A loop glycine, which has no side chain to cover its backbone, marks the binding site on the bacteriocin-protection protein. Around it lie methionines and other nonpolar residues, bordered by charged side chains. An 81-residue minibinder meets this surface with two helices.

Target sequence: MKANDDLPVVTFETREQLRAWLMENHATSAGIWLRIYKKASGVQSVAFEEVLDEGLCFGWSESMRRKGDEQSYLQKFTPRRTKGTTSKRNLEHAKRLIEEGKMMPAGLRALGMA

Starting binder: SLEDDPGATEEERKTAKTLRTFKITIENAIEMIQVTIQVGIDEKKSGKLNKETLKKVLLTIARHIENAVKYMIAVVKMHFQ

All structures and binding effects described here, however plausible, are computed rather than measured. Each mutant is made from, and compared with, the best design so far, called the template. Mutations and numbered positions always refer to the binder.

## Mutant 1

Introduced into the binder, V35Y and H64F improve predicted affinity. On helix 1, Tyr35 keeps valine's contact with target Leu108 and reaches Ala114. On helix 2, Phe64 gives up histidine's hydrogen bonds to the target backbone and lies against Ile98, Gly101 and Met103. Wider nonpolar contact may explain the gain, though neither mutation is tested alone. Both enter the template.

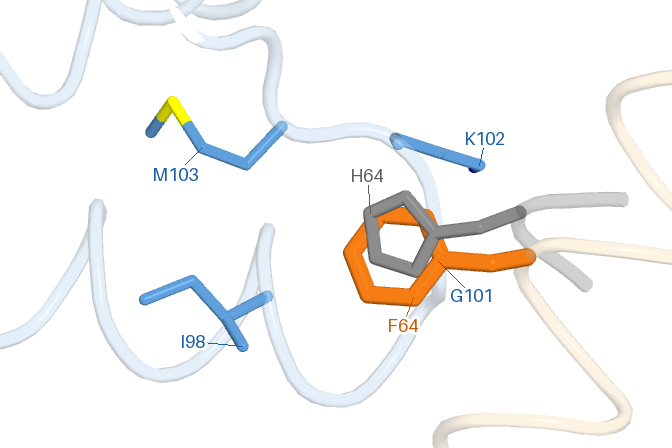
H64F beside target Ile98, Gly101 and Met103, with the old side chain gray, the new one orange and target residues blue. Dashes in these pictures mark polar contacts in a single prediction; the text counts only contacts that most of the models share.

## Mutant 2

Carrying Y35I, L54E and F64I, the binder is impaired in predicted binding. Ile35 loses target Ala114, and Ile64 retains target Gly101 but not Ile98 or Met103. Position 54 makes no lasting contact in either form. The isoleucines probably cover the patch less well, and the template stands.

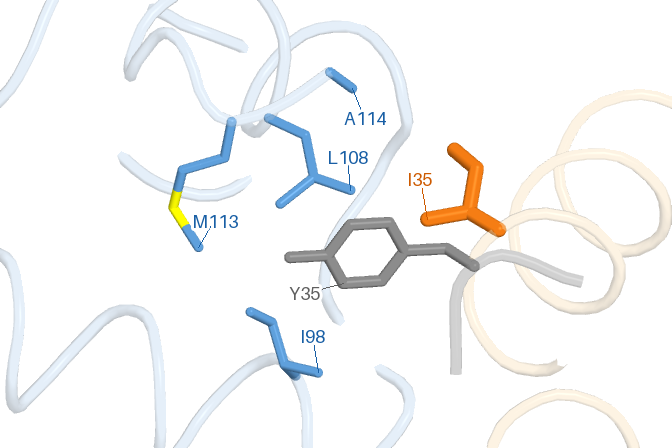
Y35I near target Leu108 and Ala114.

## Mutant 3

The combination of N28H, Y35F and F64D brings a large loss of predicted affinity. His28 adds target Met23 and Phe35 trades target Ala114 for Ile98 and Met113, but Asp64 only grazes target Ile98 and Gly101. A carboxylate beside nonpolar atoms and backbone carbonyls is the likely liability, since it sheds water without finding a partner.

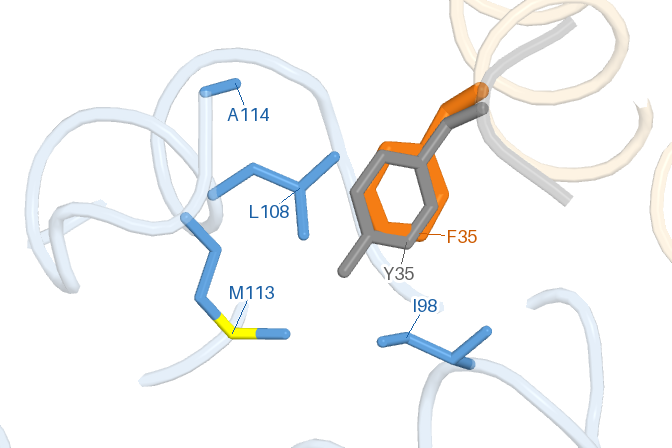
Y35F among target Ile98, Leu108 and Met113.

## Mutant 4

Together, K56Y, R63W and A74N severely compromise modelled affinity. Tyr56 exchanges a salt bridge with target Glu99 for contacts with Lys88, Leu91 and Glu92. Trp63 loses the hydrogen bond to the backbone of target Glu99, and Asn74 leaves target Glu16. The binder shifts on the surface, suggesting that the lost interactions help to position it.

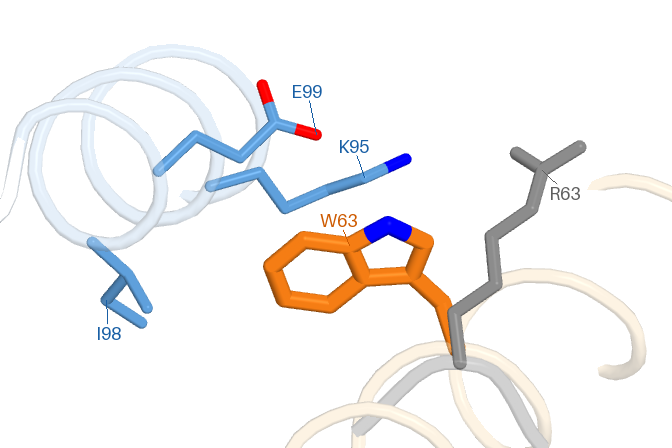
R63W near target Lys95 and Glu99, with the old binder laid onto the new pose.

## Mutant 5

With Y35F, T60I and R63K, the binder is essentially unchanged in predicted binding. Phe35 holds target Leu108 but not Ala114, Ile60 adds target Glu99, and Lys63 stays against target Glu100 without arginine's backbone hydrogen bond. Small gains and losses may cancel, and the template is kept.

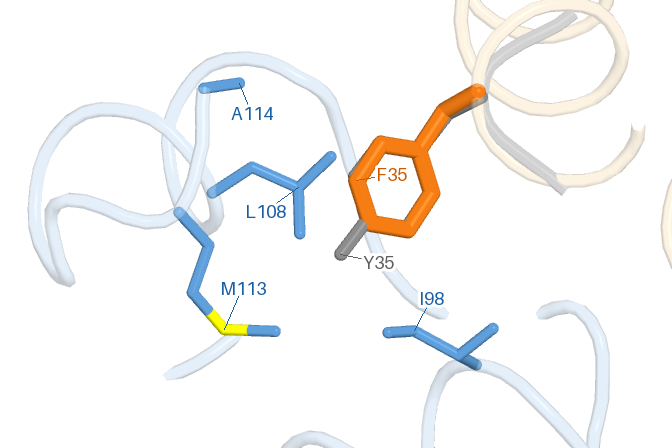
Y35F near target Leu108 and Ala114.

## Mutant 6

The pair E31D and F64W produces a large predicted loss of affinity. Asp31, one methylene shorter than glutamate, loses the salt bridge to target Arg109 and scarcely reaches Pro105. Trp64 leaves target Ile98 and spreads along the loop from Gly101 to Met104. Either the broken ion pair or the bulky indole could be responsible.

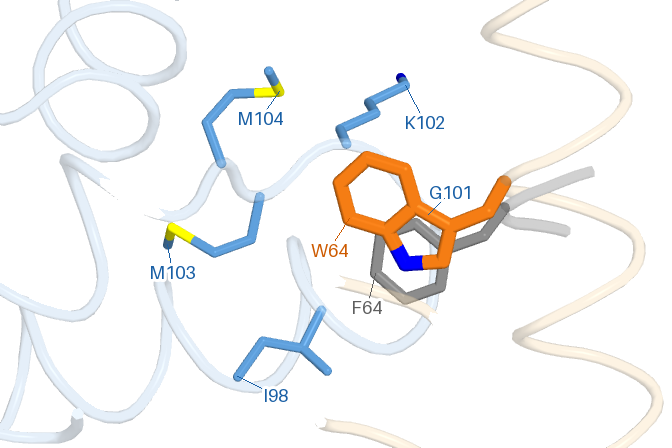
F64W beside target Ile98 and the loop from Gly101 to Met104.

## Mutant 7

Introduced into the template, E43L, T60I and K77R leave computed affinity about the same. Positions 43 and 77 have no steady partner on the target before or after. Ile60 again adds target Glu99 to its contact with Ile98, without evident benefit, and nothing is carried forward.

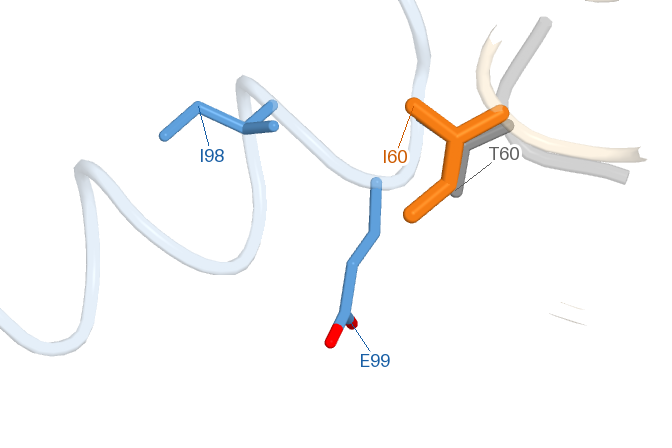
T60I beside target Ile98 and Glu99.

## Mutant 8

Carrying T21V, T25V and Y71T, the binder is improved in predicted binding. Where the threonines only brush the surface, Val21 rests on target Met23 and Glu24, and Val25 on that same methionine. Thr71 also meets target Met23, whereas tyrosine lies on Arg19 and Ala20. Nearby, binder Val75 gains target Ala20 and binder Met78 gains target Trp21.

Valine replaces threonine's hydroxyl with a methyl group, which plausibly suits the methionine, while removing the tyrosine ring may let helix 2 settle. The contributions cannot be separated, and all three mutations join the template.

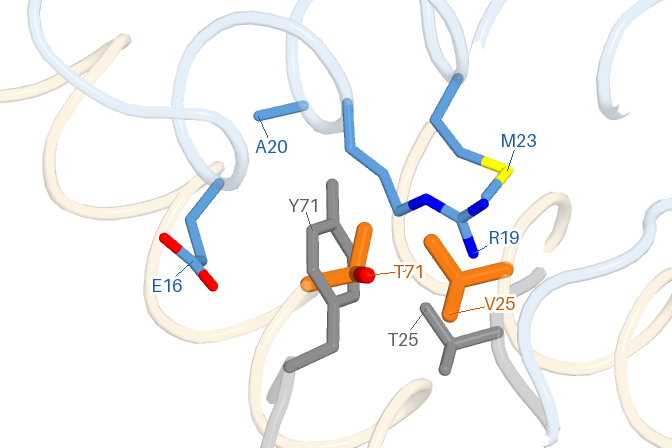
Y71T and T25V near target Arg19, Ala20 and Met23.

## Mutant 9

The variant with N28S, F64S and T71D is roughly level with the template in predicted affinity. Ser28 preserves contact with target Met104 and Pro105. Ser64 loses target Ile98 and hardly meets Gly101, while Asp71 forms a salt bridge with target Arg19. The new ion pair may offset the lost packing, but the mutations are not retained.

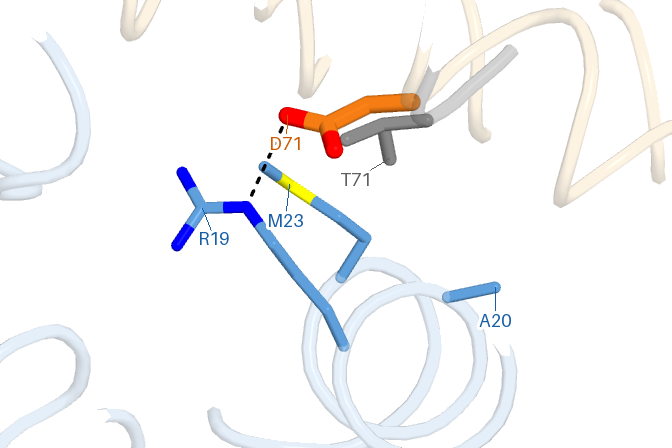
T71D beside target Arg19 and Met23.

## Mutant 10

Placed in the binder, N28V, M32F and R63L sharply reduce expected affinity. Met32 nestles among target Met103, Met104, Pro105 and Leu108, whereas Phe32 only skims Met103 and Pro105. A rigid ring apparently cannot follow the surface as the flexible chain does. Leu63 also forfeits the hydrogen bond to target Glu99, while Val28 keeps asparagine's partners.

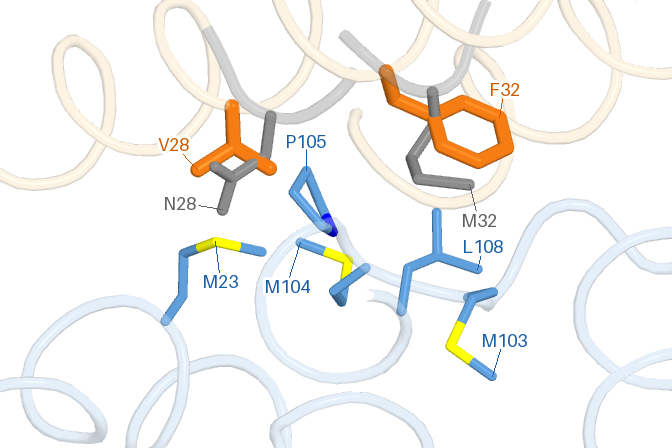
M32F and N28V near target Met103, Met104, Pro105 and Leu108.

## Mutant 11

Bearing N28L and F64Y, the binder is predicted to bind about as well as the template. Leu28 stays on target Met104 and Pro105. Tyr64 leaves target Ile98 for the loop and hydrogen-bonds to the Met103 backbone, while binder Glu31 loses its bridge to target Arg109. The exchange appears even, and the template remains.

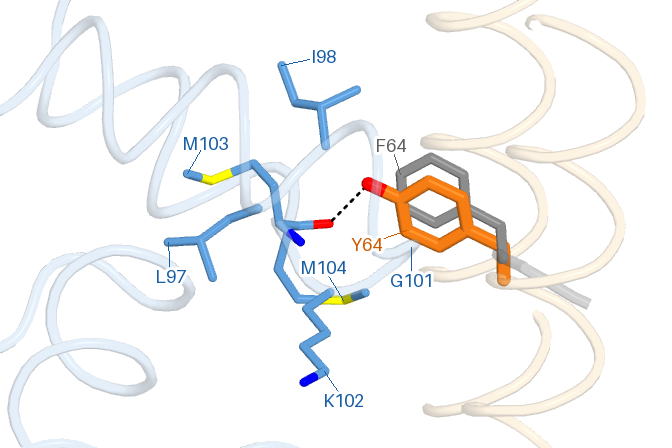
F64Y beside target Ile98, Gly101 and Met103.

## Mutant 12

Combining V25Y, Y35V and F64D leads to a large predicted affinity loss. Tyr25 still meets target Met23, but Val35 and Asp64 both lose target Ile98, and the aspartate makes only glancing contact with the loop. As in mutant 3, an acid seems poorly suited to this patch.

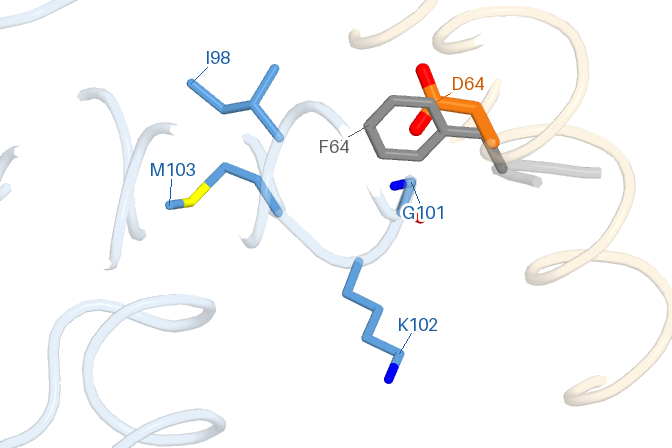
F64D near target Ile98, Gly101 and Lys102.

## Mutant 13

Introduced together, V21I and V25W compromise predicted affinity. Ile21 keeps target Glu24 but loses Met23, which Trp25 hardly reaches and binder Ile24 also releases. Although both new residues are larger and still hydrophobic, they seem to disturb the fit around the methionine.

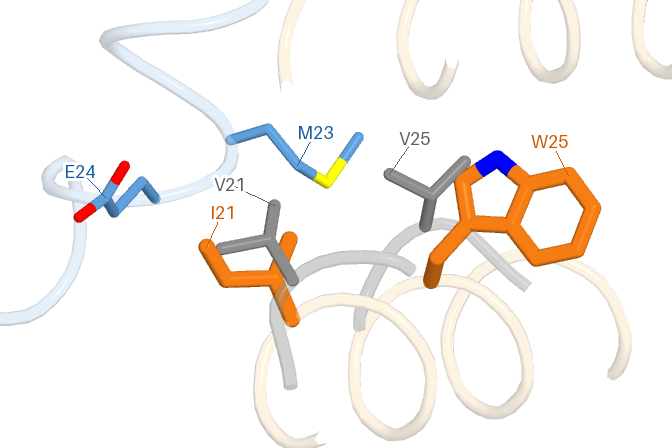
V21I and V25W beside target Met23 and Glu24.

## Mutant 14

Carrying E31H, F64E and T71R, the binder is greatly impaired in modelled binding. It adopts a different pose, with His31 at target Val9, Arg71 paired with target Glu24, and Glu64 lacking any stable contact. Losing both the bridge to target Arg109 and the phenylalanine packing may undo the original arrangement, though no single cause is isolated.

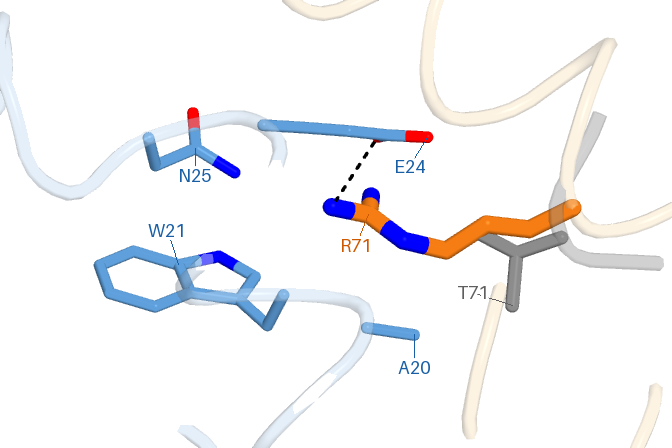
T71R near target Ala20 and Glu24, with the old binder laid onto the new pose.

## Mutant 15

The pair R63H and N67E gives approximate parity in predicted affinity. His63 reproduces arginine's hydrogen bond to the backbone of target Glu99 and its contact with Glu100. Glu67 trades backbone hydrogen bonds with target Glu100 and Gly101 for a salt bridge to Lys102. One polar interaction seems to replace another, and the template is unchanged.

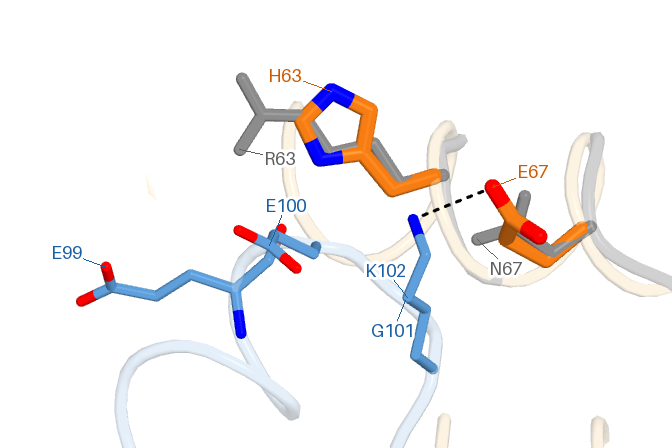
N67E and R63H along target Glu99 to Lys102.

## Mutant 16

Introduced into the binder, K17Q, V21F and N67Y lower computed affinity. Gln17 loses the salt bridge to target Glu24, and Phe21 moves from that glutamate toward target Ala20. Tyr67 lies on target Arg19 and Lys102 without asparagine's backbone hydrogen bonds. The new aromatic contacts apparently fail to repay the polar ones.

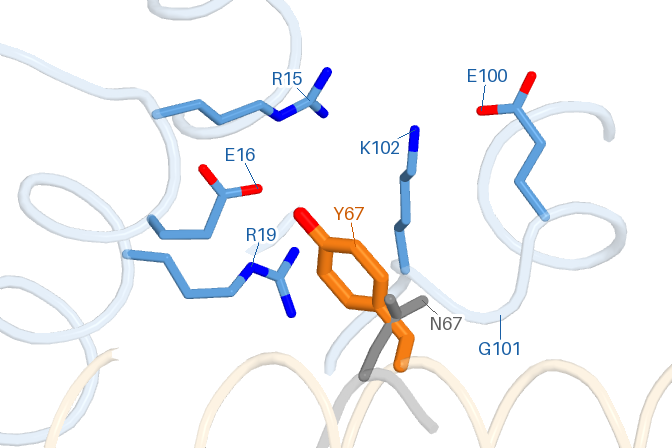
N67Y near target Arg19, Gly101 and Lys102.

## Mutant 17

With K17F and M32F, the binder is predicted to bind far more weakly. Phe17 touches target Glu24 but cannot pair with its charge, and Phe32 sits only loosely by target Ile98, Met103, Pro105 and Leu108. The parallel with mutant 10 points to M32F, although it is accompanied by other mutations both times.

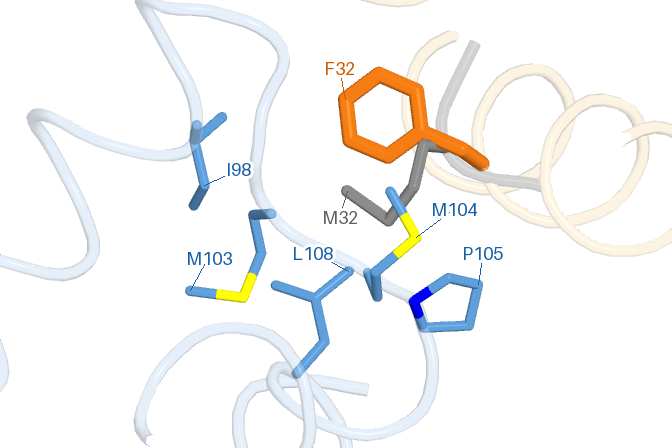
M32F among target Met103, Pro105 and Leu108.

## Mutant 18

The variant with K17R, N28S and K77R roughly matches the template in predicted affinity. Arg17 maintains the salt bridge to target Glu24, Ser28 remains on target Met104 and Pro105, and Arg77 has no steady contact. The interface is essentially preserved, and the mutations are not adopted.

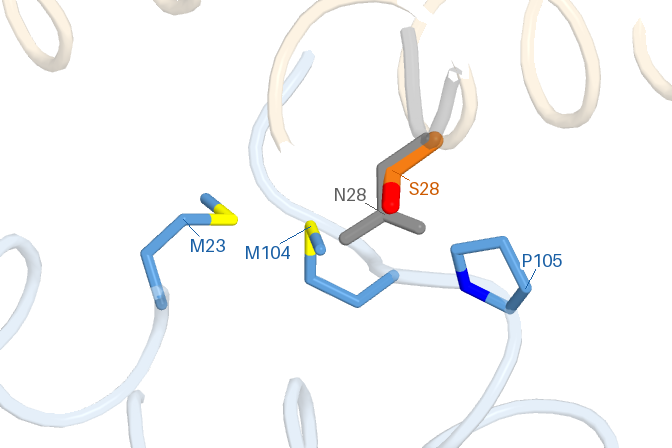
N28S beside target Met104 and Pro105.

## Mutant 19

Placed in the template, Y35F and F64M leave expected affinity about the same. Phe35 covers target Ile98 and Leu108 as tyrosine does, suggesting that the hydroxyl is dispensable. Met64 keeps target Gly101 but loses Ile98, and the contacts do not explain why this is tolerated. The template is kept.

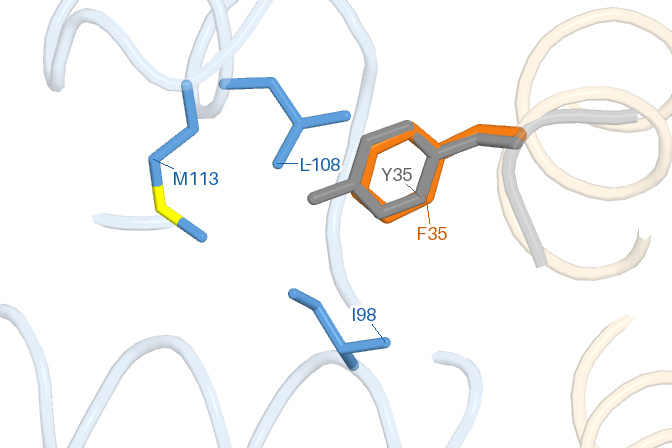
Y35F near target Ile98, Leu108 and Met113.

## The resulting interface

The best design by prediction is mutant 8, which differs from the start by T21V, T25V, V35Y, H64F and Y71T.

Its sequence: SLEDDPGATEEERKTAKTLRVFKIVIENAIEMIQYTIQVGIDEKKSGKLNKETLKKVLLTIARFIENAVKTMIAVVKMHFQ

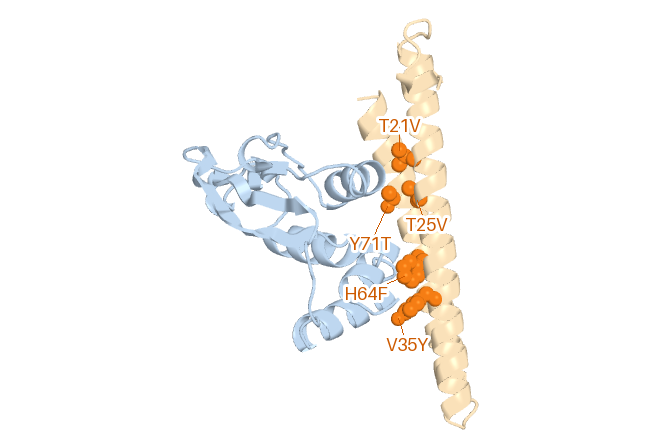
The whole final complex, with the target pale blue, the binder pale orange and side chains that differ from the start as orange spheres.

The predictions favor a binder that covers two nonpolar patches. Around target Ile98, Leu108 and the Gly101 loop, they prefer flexible methionine at position 32, tyrosine or phenylalanine at 35, and phenylalanine at 64. Tyrosine and methionine are also tolerated at 64, as is serine in a mutant that gains a salt bridge elsewhere. Around target Met23, they prefer compact side chains, with valine at 21 and 25 and threonine at 71.

At the rim, the favored designs offer lysine or arginine at 17 to target Glu24, glutamate at 31 to target Arg109, and polar residues at 63 and 67 to the target stretch from Glu99 to Lys102. Position 28 accepts asparagine, serine or leucine. Because the mutations come in groups, each preference is an inference, but the predictions argue against an acid or tryptophan at 64, phenylalanine at 32, bulky residues at 21 and 25, and hydrophobic replacements for the polar contacts at the rim.